# Design review: an antibody Fv against Paenibacillus Mini-ribonuclease 3

Target sequence, Mini-ribonuclease 3 from Paenibacillus: MQGQDGWFPYPSSRPLRLIPPIVLAYIGDAIYEMAVRQYLISKPGLRPNHLHRAATSLVSARAQSAILSFLESRLTEEERDVVRQGRNAKSGSVPKNADVLEYRHATAFECLVGYLYYANQHDRLRELIGQGIEYKENHVES

Starting Fv: VH: EVQLVESGGGLVQPGGSLRLSCAASGYRFIGSYFHWVRQAPGKGLEWVARVNAYSGRTSYNQKFKGRFTLSVDNSKNTAYLQMNSLRAEDTAVYYCARFILQWWGQGTLVTVSS VL: DIQMTQSPSSLSASVGDRVTITCRSSQSHGNSYNNSNLHWYQQKPGKAPKLLIYTFNKLQSGVPSRFSGSGSGTDFTLTISSLQPEDFATYFCSQENREGTTFGQGTKVEIK

Folding the sequences together gives this model.
């Protein structure tokens, strides 16, 4: 059984319910980053020298925390359980100047992304990531 | 900038049908919604329906379920509201809006009268 | 099925007054967190609504800072700290979830 992307032959060594939340956040970080980069490349008026800063503003812990807060009313019960597990996951340390709550919310968001990826819920994953990006970009268009 | 232009409103008799269009320009968004919101003369706002432009997933105000059908044509960046079995109480200005309802069109008037 | 109740239905105030409008949601199920998808809109006669506050307390770009939002759970408030002549309008709250969006019935603010 492979994931929905099908690009690489590396299925998870554990069934989904046994993958630790912090490991789901680990892969979710990469998946969300790729989605953000594809979004930025799709915009008209592409400016290559601004891509890194634009990506950073969308993938930061603060941005991910805001996105999760926006999405929470749209989550299923299954998805809310995943978010709770990710929020409670310990990673050893929080970056020095980080808001602890923002960091935990960002990890929860990444955990949700990783979960949907391994659950092969492709349309749901695209929907939630797209809404998160669009919500965050609302601040830019005024 | 984002622009939304509604069209298709007009006068129709009870029991009739109309198809409203909302053409969007000025952006592409991955998870964006089209919404229809209506307002009867002198009354408040009433949400009608939404569609996710990429997934096609729809949600309807249950009041209109079965009479109104929302669809989207991504090649034209346009949403459509098919309204059937129209009644006098459906007389309103119908607005198109996007996502969290931060962008609105000018509205199109639908009048249902004998 | 969300129901949104605004209070008051109308009010009359003078320029410079502090105005408070409340919005209460009937929905307590769908989400275990507060209803951060509550938004506030202003509508002037003959115009489409304009977003003022999104996510219950965030000011939309271009909206004057005299507008603010607060609240939690099912109870939310829009405050105009010093009412201006251009604030004569009707104000609506909305809330959305997986099933859709619901608007409050509106609050008409009249300026003397």

The site is mostly helical. The heavy chain meets target Y39, F70 and the stretch from E127 to Y135. The light chain meets target S69 to T76, along with Y135 and H139. Salt bridges join heavy R57 to target E127 and light E96 to target R74.

Binder residues are labelled heavy or light, and numbering runs sequentially along each chain rather than following an antibody scheme. However plausible, all structures and binding effects here are computed, not measured. Each design is compared with the baseline, the best design up to that point.

## Design 1: heavy S32W

Heavy S32, in CDR-H1, hydrogen bonds to target E134. Replacing it with tryptophan is expected to reduce affinity. No reliable pose emerges, so the new contacts are unknown, but the indole may be too bulky to stand in for a small hydroxyl. The starting Fv remains the baseline.

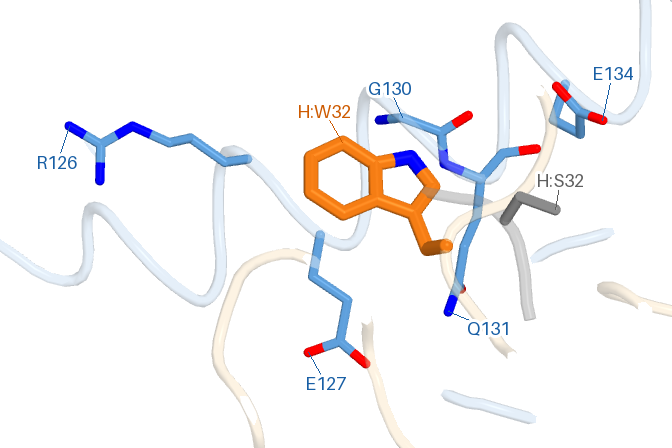
Heavy S32W near target R126, E127, G130, Q131 and E134, with the old side chain gray, the new one orange and target residues blue. The close-ups each come from a single predicted structure, whose polar contacts are dashed; the text follows the consensus of the predictions, so the two can differ.

## Design 2: light N97H

Light N97, in CDR-L3, only grazes target S73. Histidine is expected to leave affinity about the same. It touches S73 just as lightly. Elsewhere, light S32 gains a hydrogen bond to target E72 and light R98 moves clear of the like-charged target R124, without evident benefit. The change is not kept.

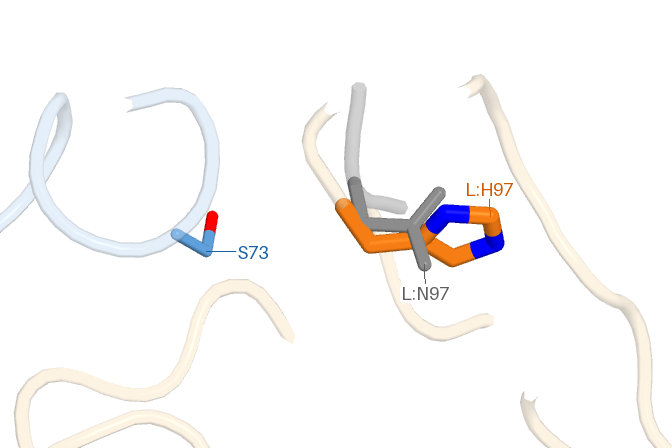
Light N97H beside target S73.

## Design 3: light Q60Y/E96Q

Light Q60, in CDR-L2, brushes target N138, while light E96, in CDR-L3, lies against target R74 in a salt bridge. This design is expected to be a far weaker binder and is dropped. Its pose is uncertain. Neutralizing the partner of R74 is a plausible cause, though the larger tyrosine could also contribute.

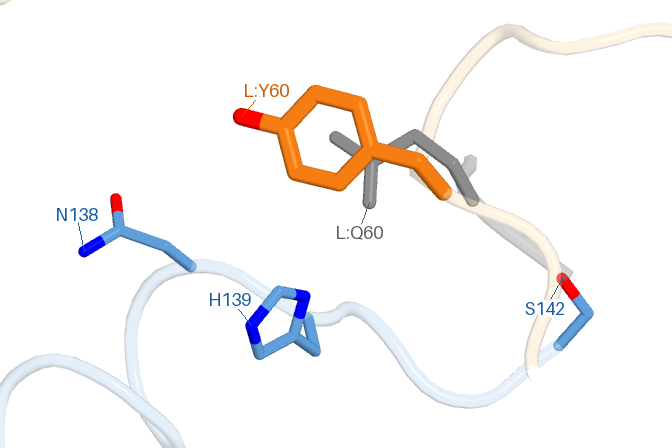
Light Q60Y near target N138, H139 and S142.

## Design 4: heavy N52F/light Y33I

Heavy N52, in CDR-H2, makes marginal contact with target E127 and Q131, and light Y33, in CDR-L1, rests on target E72. Together the changes are expected to enhance affinity, and both enter the baseline.

Heavy F52 packs against target R126 and E127, whereas light I33 has no lasting contact. The pose shifts: heavy R98 gains a salt bridge to target E134, heavy Y33 settles against target E127, and light T55 against target Y135. The new ring probably suits the aliphatic stems of its charged neighbors, but either change could drive the shift.

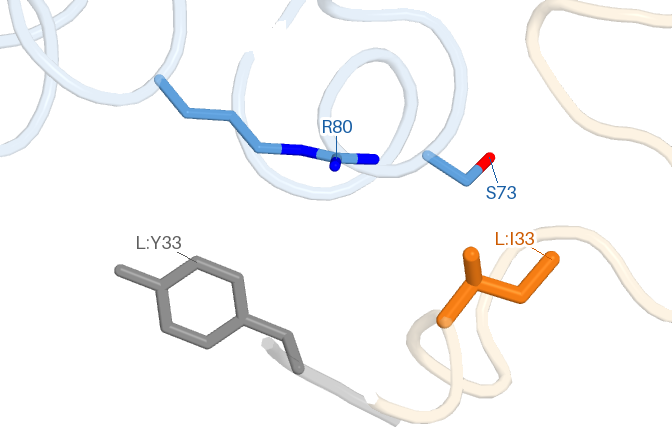
Light Y33I near target S73 and R80, with the old binder laid onto the new pose.

## Design 5: heavy S32T/Y33F

In CDR-H1, heavy S32 hydrogen bonds to target E134, and heavy Y33 meets target E127 and Q131 through both packing and hydrogen bonds. The result is expected to be a stronger binder and becomes the baseline.

Heavy T32 keeps the bond to E134, and heavy F33 keeps the packing without the hydrogen bonds. Heavy R50 also no longer sits near the like-charged target R74. The tyrosine hydroxyl may not repay the cost of shedding water, or threonine may steady the loop; the two effects cannot be separated.

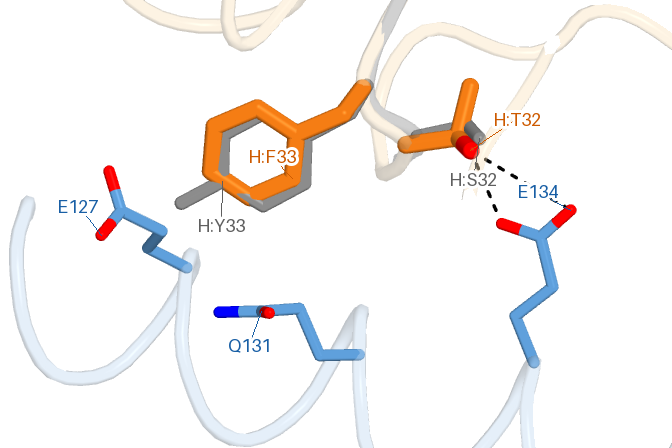
Heavy S32T/Y33F with target E127, Q131 and E134.

## Design 6: heavy R57E/L101M

Heavy R57, in CDR-H2, lies against target E127 and forms a salt bridge with it, though it is also close to target R124. Heavy L101, in CDR-H3, has no consistent contact. These changes are expected to reduce affinity, so neither is kept.

Heavy E57 now puts a negative charge beside E127, while heavy M101 stays off the target. Turning attraction into repulsion likely outweighs a new hydrogen bond from heavy Y54 to target R126.

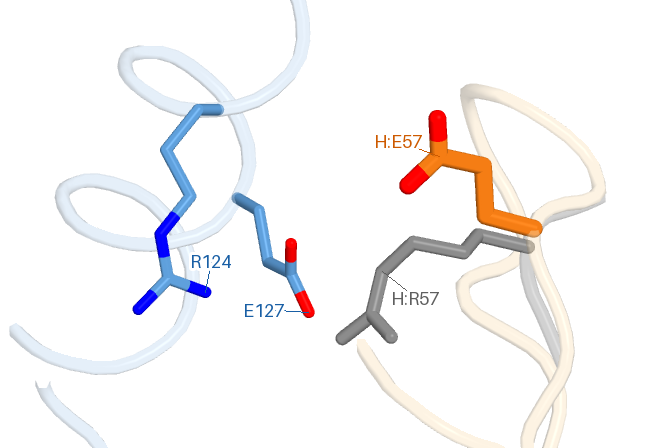
Heavy R57E with target R124 and E127.

## Design 7: heavy F33R/F99N

Heavy F33 covers target E127 and Q131, and heavy F99, in CDR-H3, nestles among target F70, Q131, E134 and Y135. With both replaced, the Fv is expected to be a much weaker binder, and the baseline stands. The variant cannot be placed with confidence. Polar side chains probably cannot replace the broad packing of two central rings, even with acidic residues near the arginine.

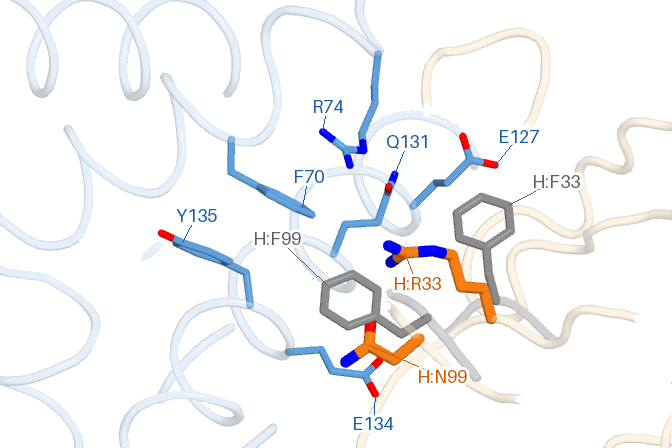
Heavy F33R/F99N laid onto the earlier design's pose, with target F70, R74, E127, Q131, E134 and Y135.

## Design 8: light N34L/N37Y

In CDR-L1, light N34 skims target S69, E72 and S73, while light N37 sits against S73 and hydrogen bonds to it. The pair is expected to reduce affinity sharply and is set aside.

Light L34 makes no stable contact, light Y37 touches S73 without the hydrogen bond, and light Y54 loses its packing with target H139. A compact amide may fit beside S73 better than a bulky ring, although the leucine's share is unknown.

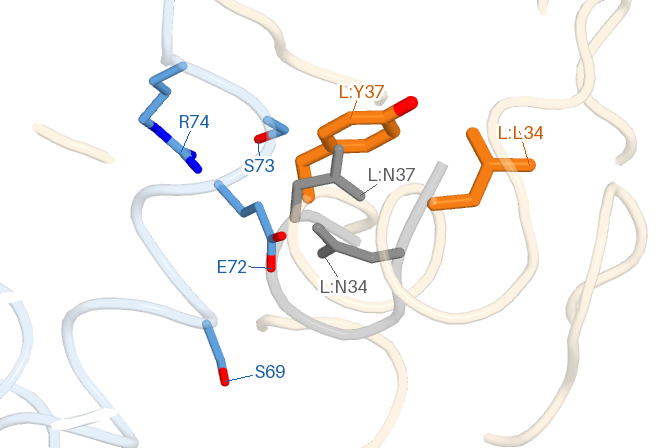
Light N34L/N37Y with target S69, E72, S73 and R74.

## Design 9: heavy T32N/light Y54G

Heavy T32 hydrogen bonds to target E134. Light Y54, a framework residue, lies against target Y135 and H139 and hydrogen bonds to the latter. This variant is expected to be a far weaker binder and is not carried forward.

Heavy N32 still bonds to E134 and now packs against it, but light G54 only grazes target V140. The missing tyrosine is the likelier cause, since glycine has no side chain to cover that patch.

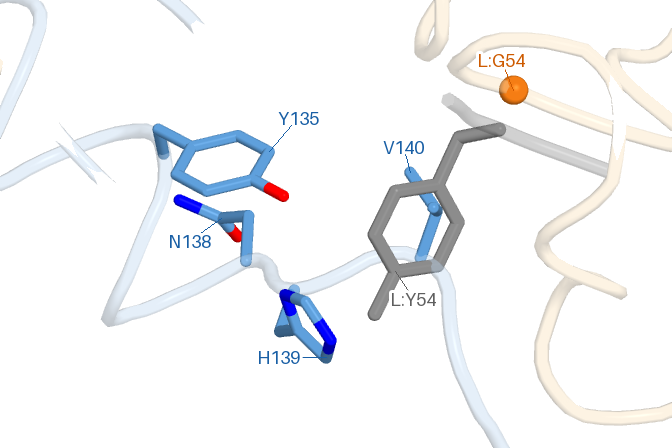
Light Y54G with target Y135, N138, H139 and V140.

## Design 10: heavy F99Y/I100S

Both CDR-H3 residues press on target F70, and heavy F99 also reaches target Q131, E134 and Y135. Changing them is expected to reduce affinity greatly, which leaves the baseline in place. There is no dependable pose to inspect. Serine may remove hydrophobic cover from F70, and tyrosine may push a hydroxyl into a snug space.

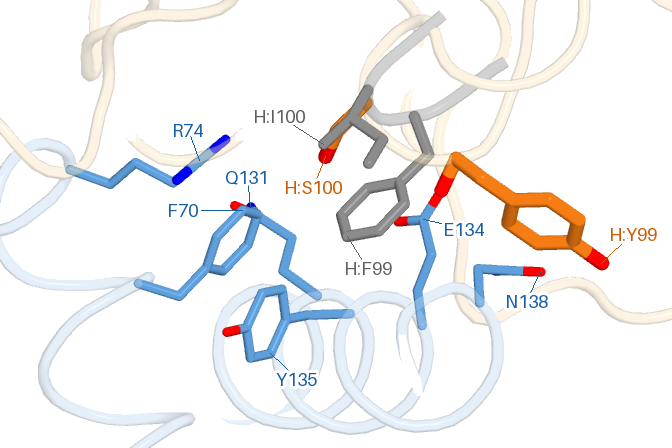
Heavy F99Y/I100S with target F70, R74, Q131, E134, Y135 and N138.

## Design 11: heavy G31L

Heavy G31, in CDR-H1, makes only glancing contact with target G130, Q131 and E134. Leucine is expected to enhance affinity and joins the baseline.

Heavy L31 packs against target R126 and G130, although light Y54 loses its packing with target H139. A glycine in a helix leaves room above the backbone, and leucine plausibly fills that space over G130. As the only change, it can take the credit.

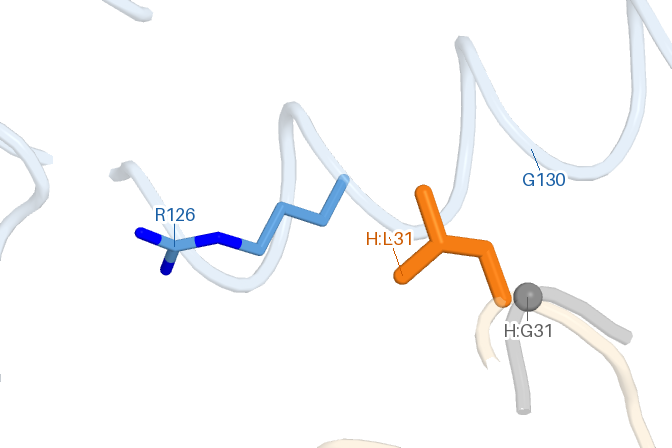
Heavy G31L with target R126 and G130.

## Design 12: heavy R57E/light N34M

Heavy R57 pairs with target E127 near target R124, and light N34 brushes target E72 and S73. The combination is expected to be a weaker binder and is discarded.

Heavy E57 again faces the like-charged E127, and light M34 has no persistent contact. Two similar results with different accompanying changes point to the charge reversal, suggesting that E127 matters more here than R124.

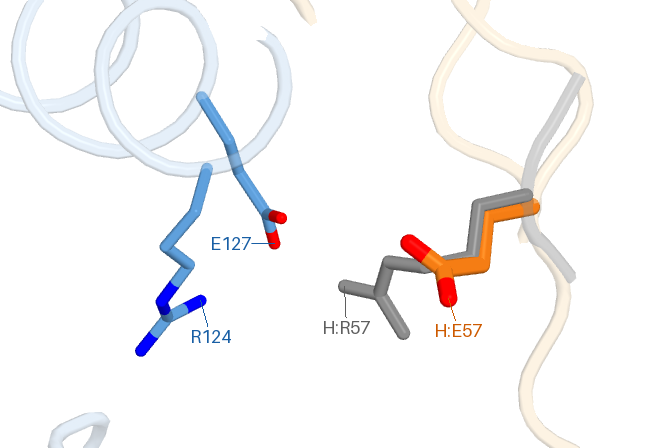
Heavy R57E beside target R124 and E127.

## Design 13: heavy T32S/Y54F

Heavy T32 hydrogen bonds to target E134, and heavy Y54, in CDR-H2, leans on target R126. Removing a methyl from one and a hydroxyl from the other is expected to reduce affinity, so both stay as they are. Heavy S32 and heavy F54 keep the same interactions, and the contacts therefore do not explain the result.

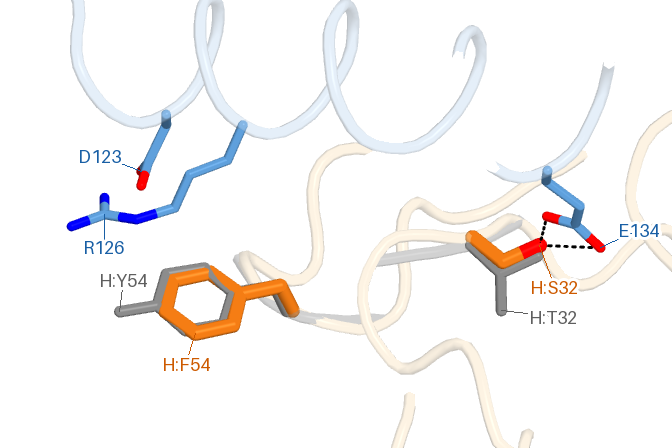
Heavy T32S/Y54F with target D123, R126 and E134.

## Design 14: light N31M/N34M

In CDR-L1, light N31 now has no regular contact, and light N34 just reaches target E72 and S73. Affinity is expected to be essentially unchanged, and the baseline is retained. Neither methionine engages the target steadily, which suggests that these positions contribute little in this pose. It also makes light N37Y the likelier cause of the loss in design 8.

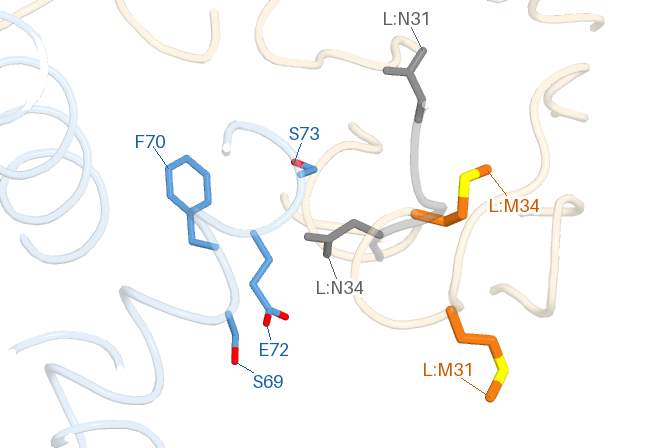
Light N31M/N34M near target S69, F70, E72 and S73.

## The combined design: heavy G31L/S32T/Y33F/N52F and light Y33I

The best design overall is design 11: VH: EVQLVESGGGLVQPGGSLRLSCAASGYRFILTFFHWVRQAPGKGLEWVARVFAYSGRTSYNQKFKGRFTLSVDNSKNTAYLQMNSLRAEDTAVYYCARFILQWWGQGTLVTVSS VL: DIQMTQSPSSLSASVGDRVTITCRSSQSHGNSINNSNLHWYQQKPGKAPKLLIYTFNKLQSGVPSRFSGSGSGTDFTLTISSLQPEDFATYFCSQENREGTTFGQGTKVEIK

It is expected to be a far stronger binder than the starting Fv, and its interface is predicted with confidence.

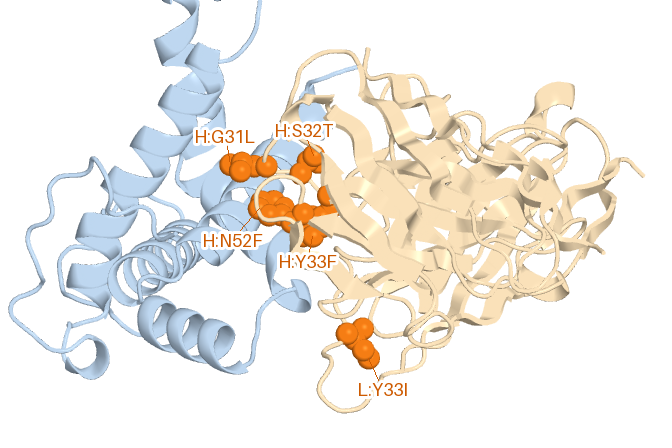
The whole final complex, with the target pale blue, the binder pale orange and side chains that differ from the start as orange spheres.

## What this target wants

The predictions favor a hydrophobic center, with heavy F99 and heavy I100 on target F70, heavy F33 on target Q131, and light Y54 on target Y135. They also favor added packing along target R126 to G130, from leucine at heavy 31 and probably phenylalanine at heavy 52. Heavy Y27 and heavy F29 cover target Y39, but neither is tested.

Around that center, the preferred design has small hydrogen-bonding residues, heavy T32 for target E134 and light N37 for target S73. It also matches charges: heavy R57 with target E127, heavy R98 with target E134, and light E96 with target R74.

The predictions argue against tryptophan at heavy 32. On evidence from paired changes, they also disfavor an acid at heavy 57, polar replacements in the center, glycine at light 54, a large ring at light 37, neutralizing light E96, and heavy T32S/Y54F. The changes tried at light 31, 34 and 97 bring no predicted gain.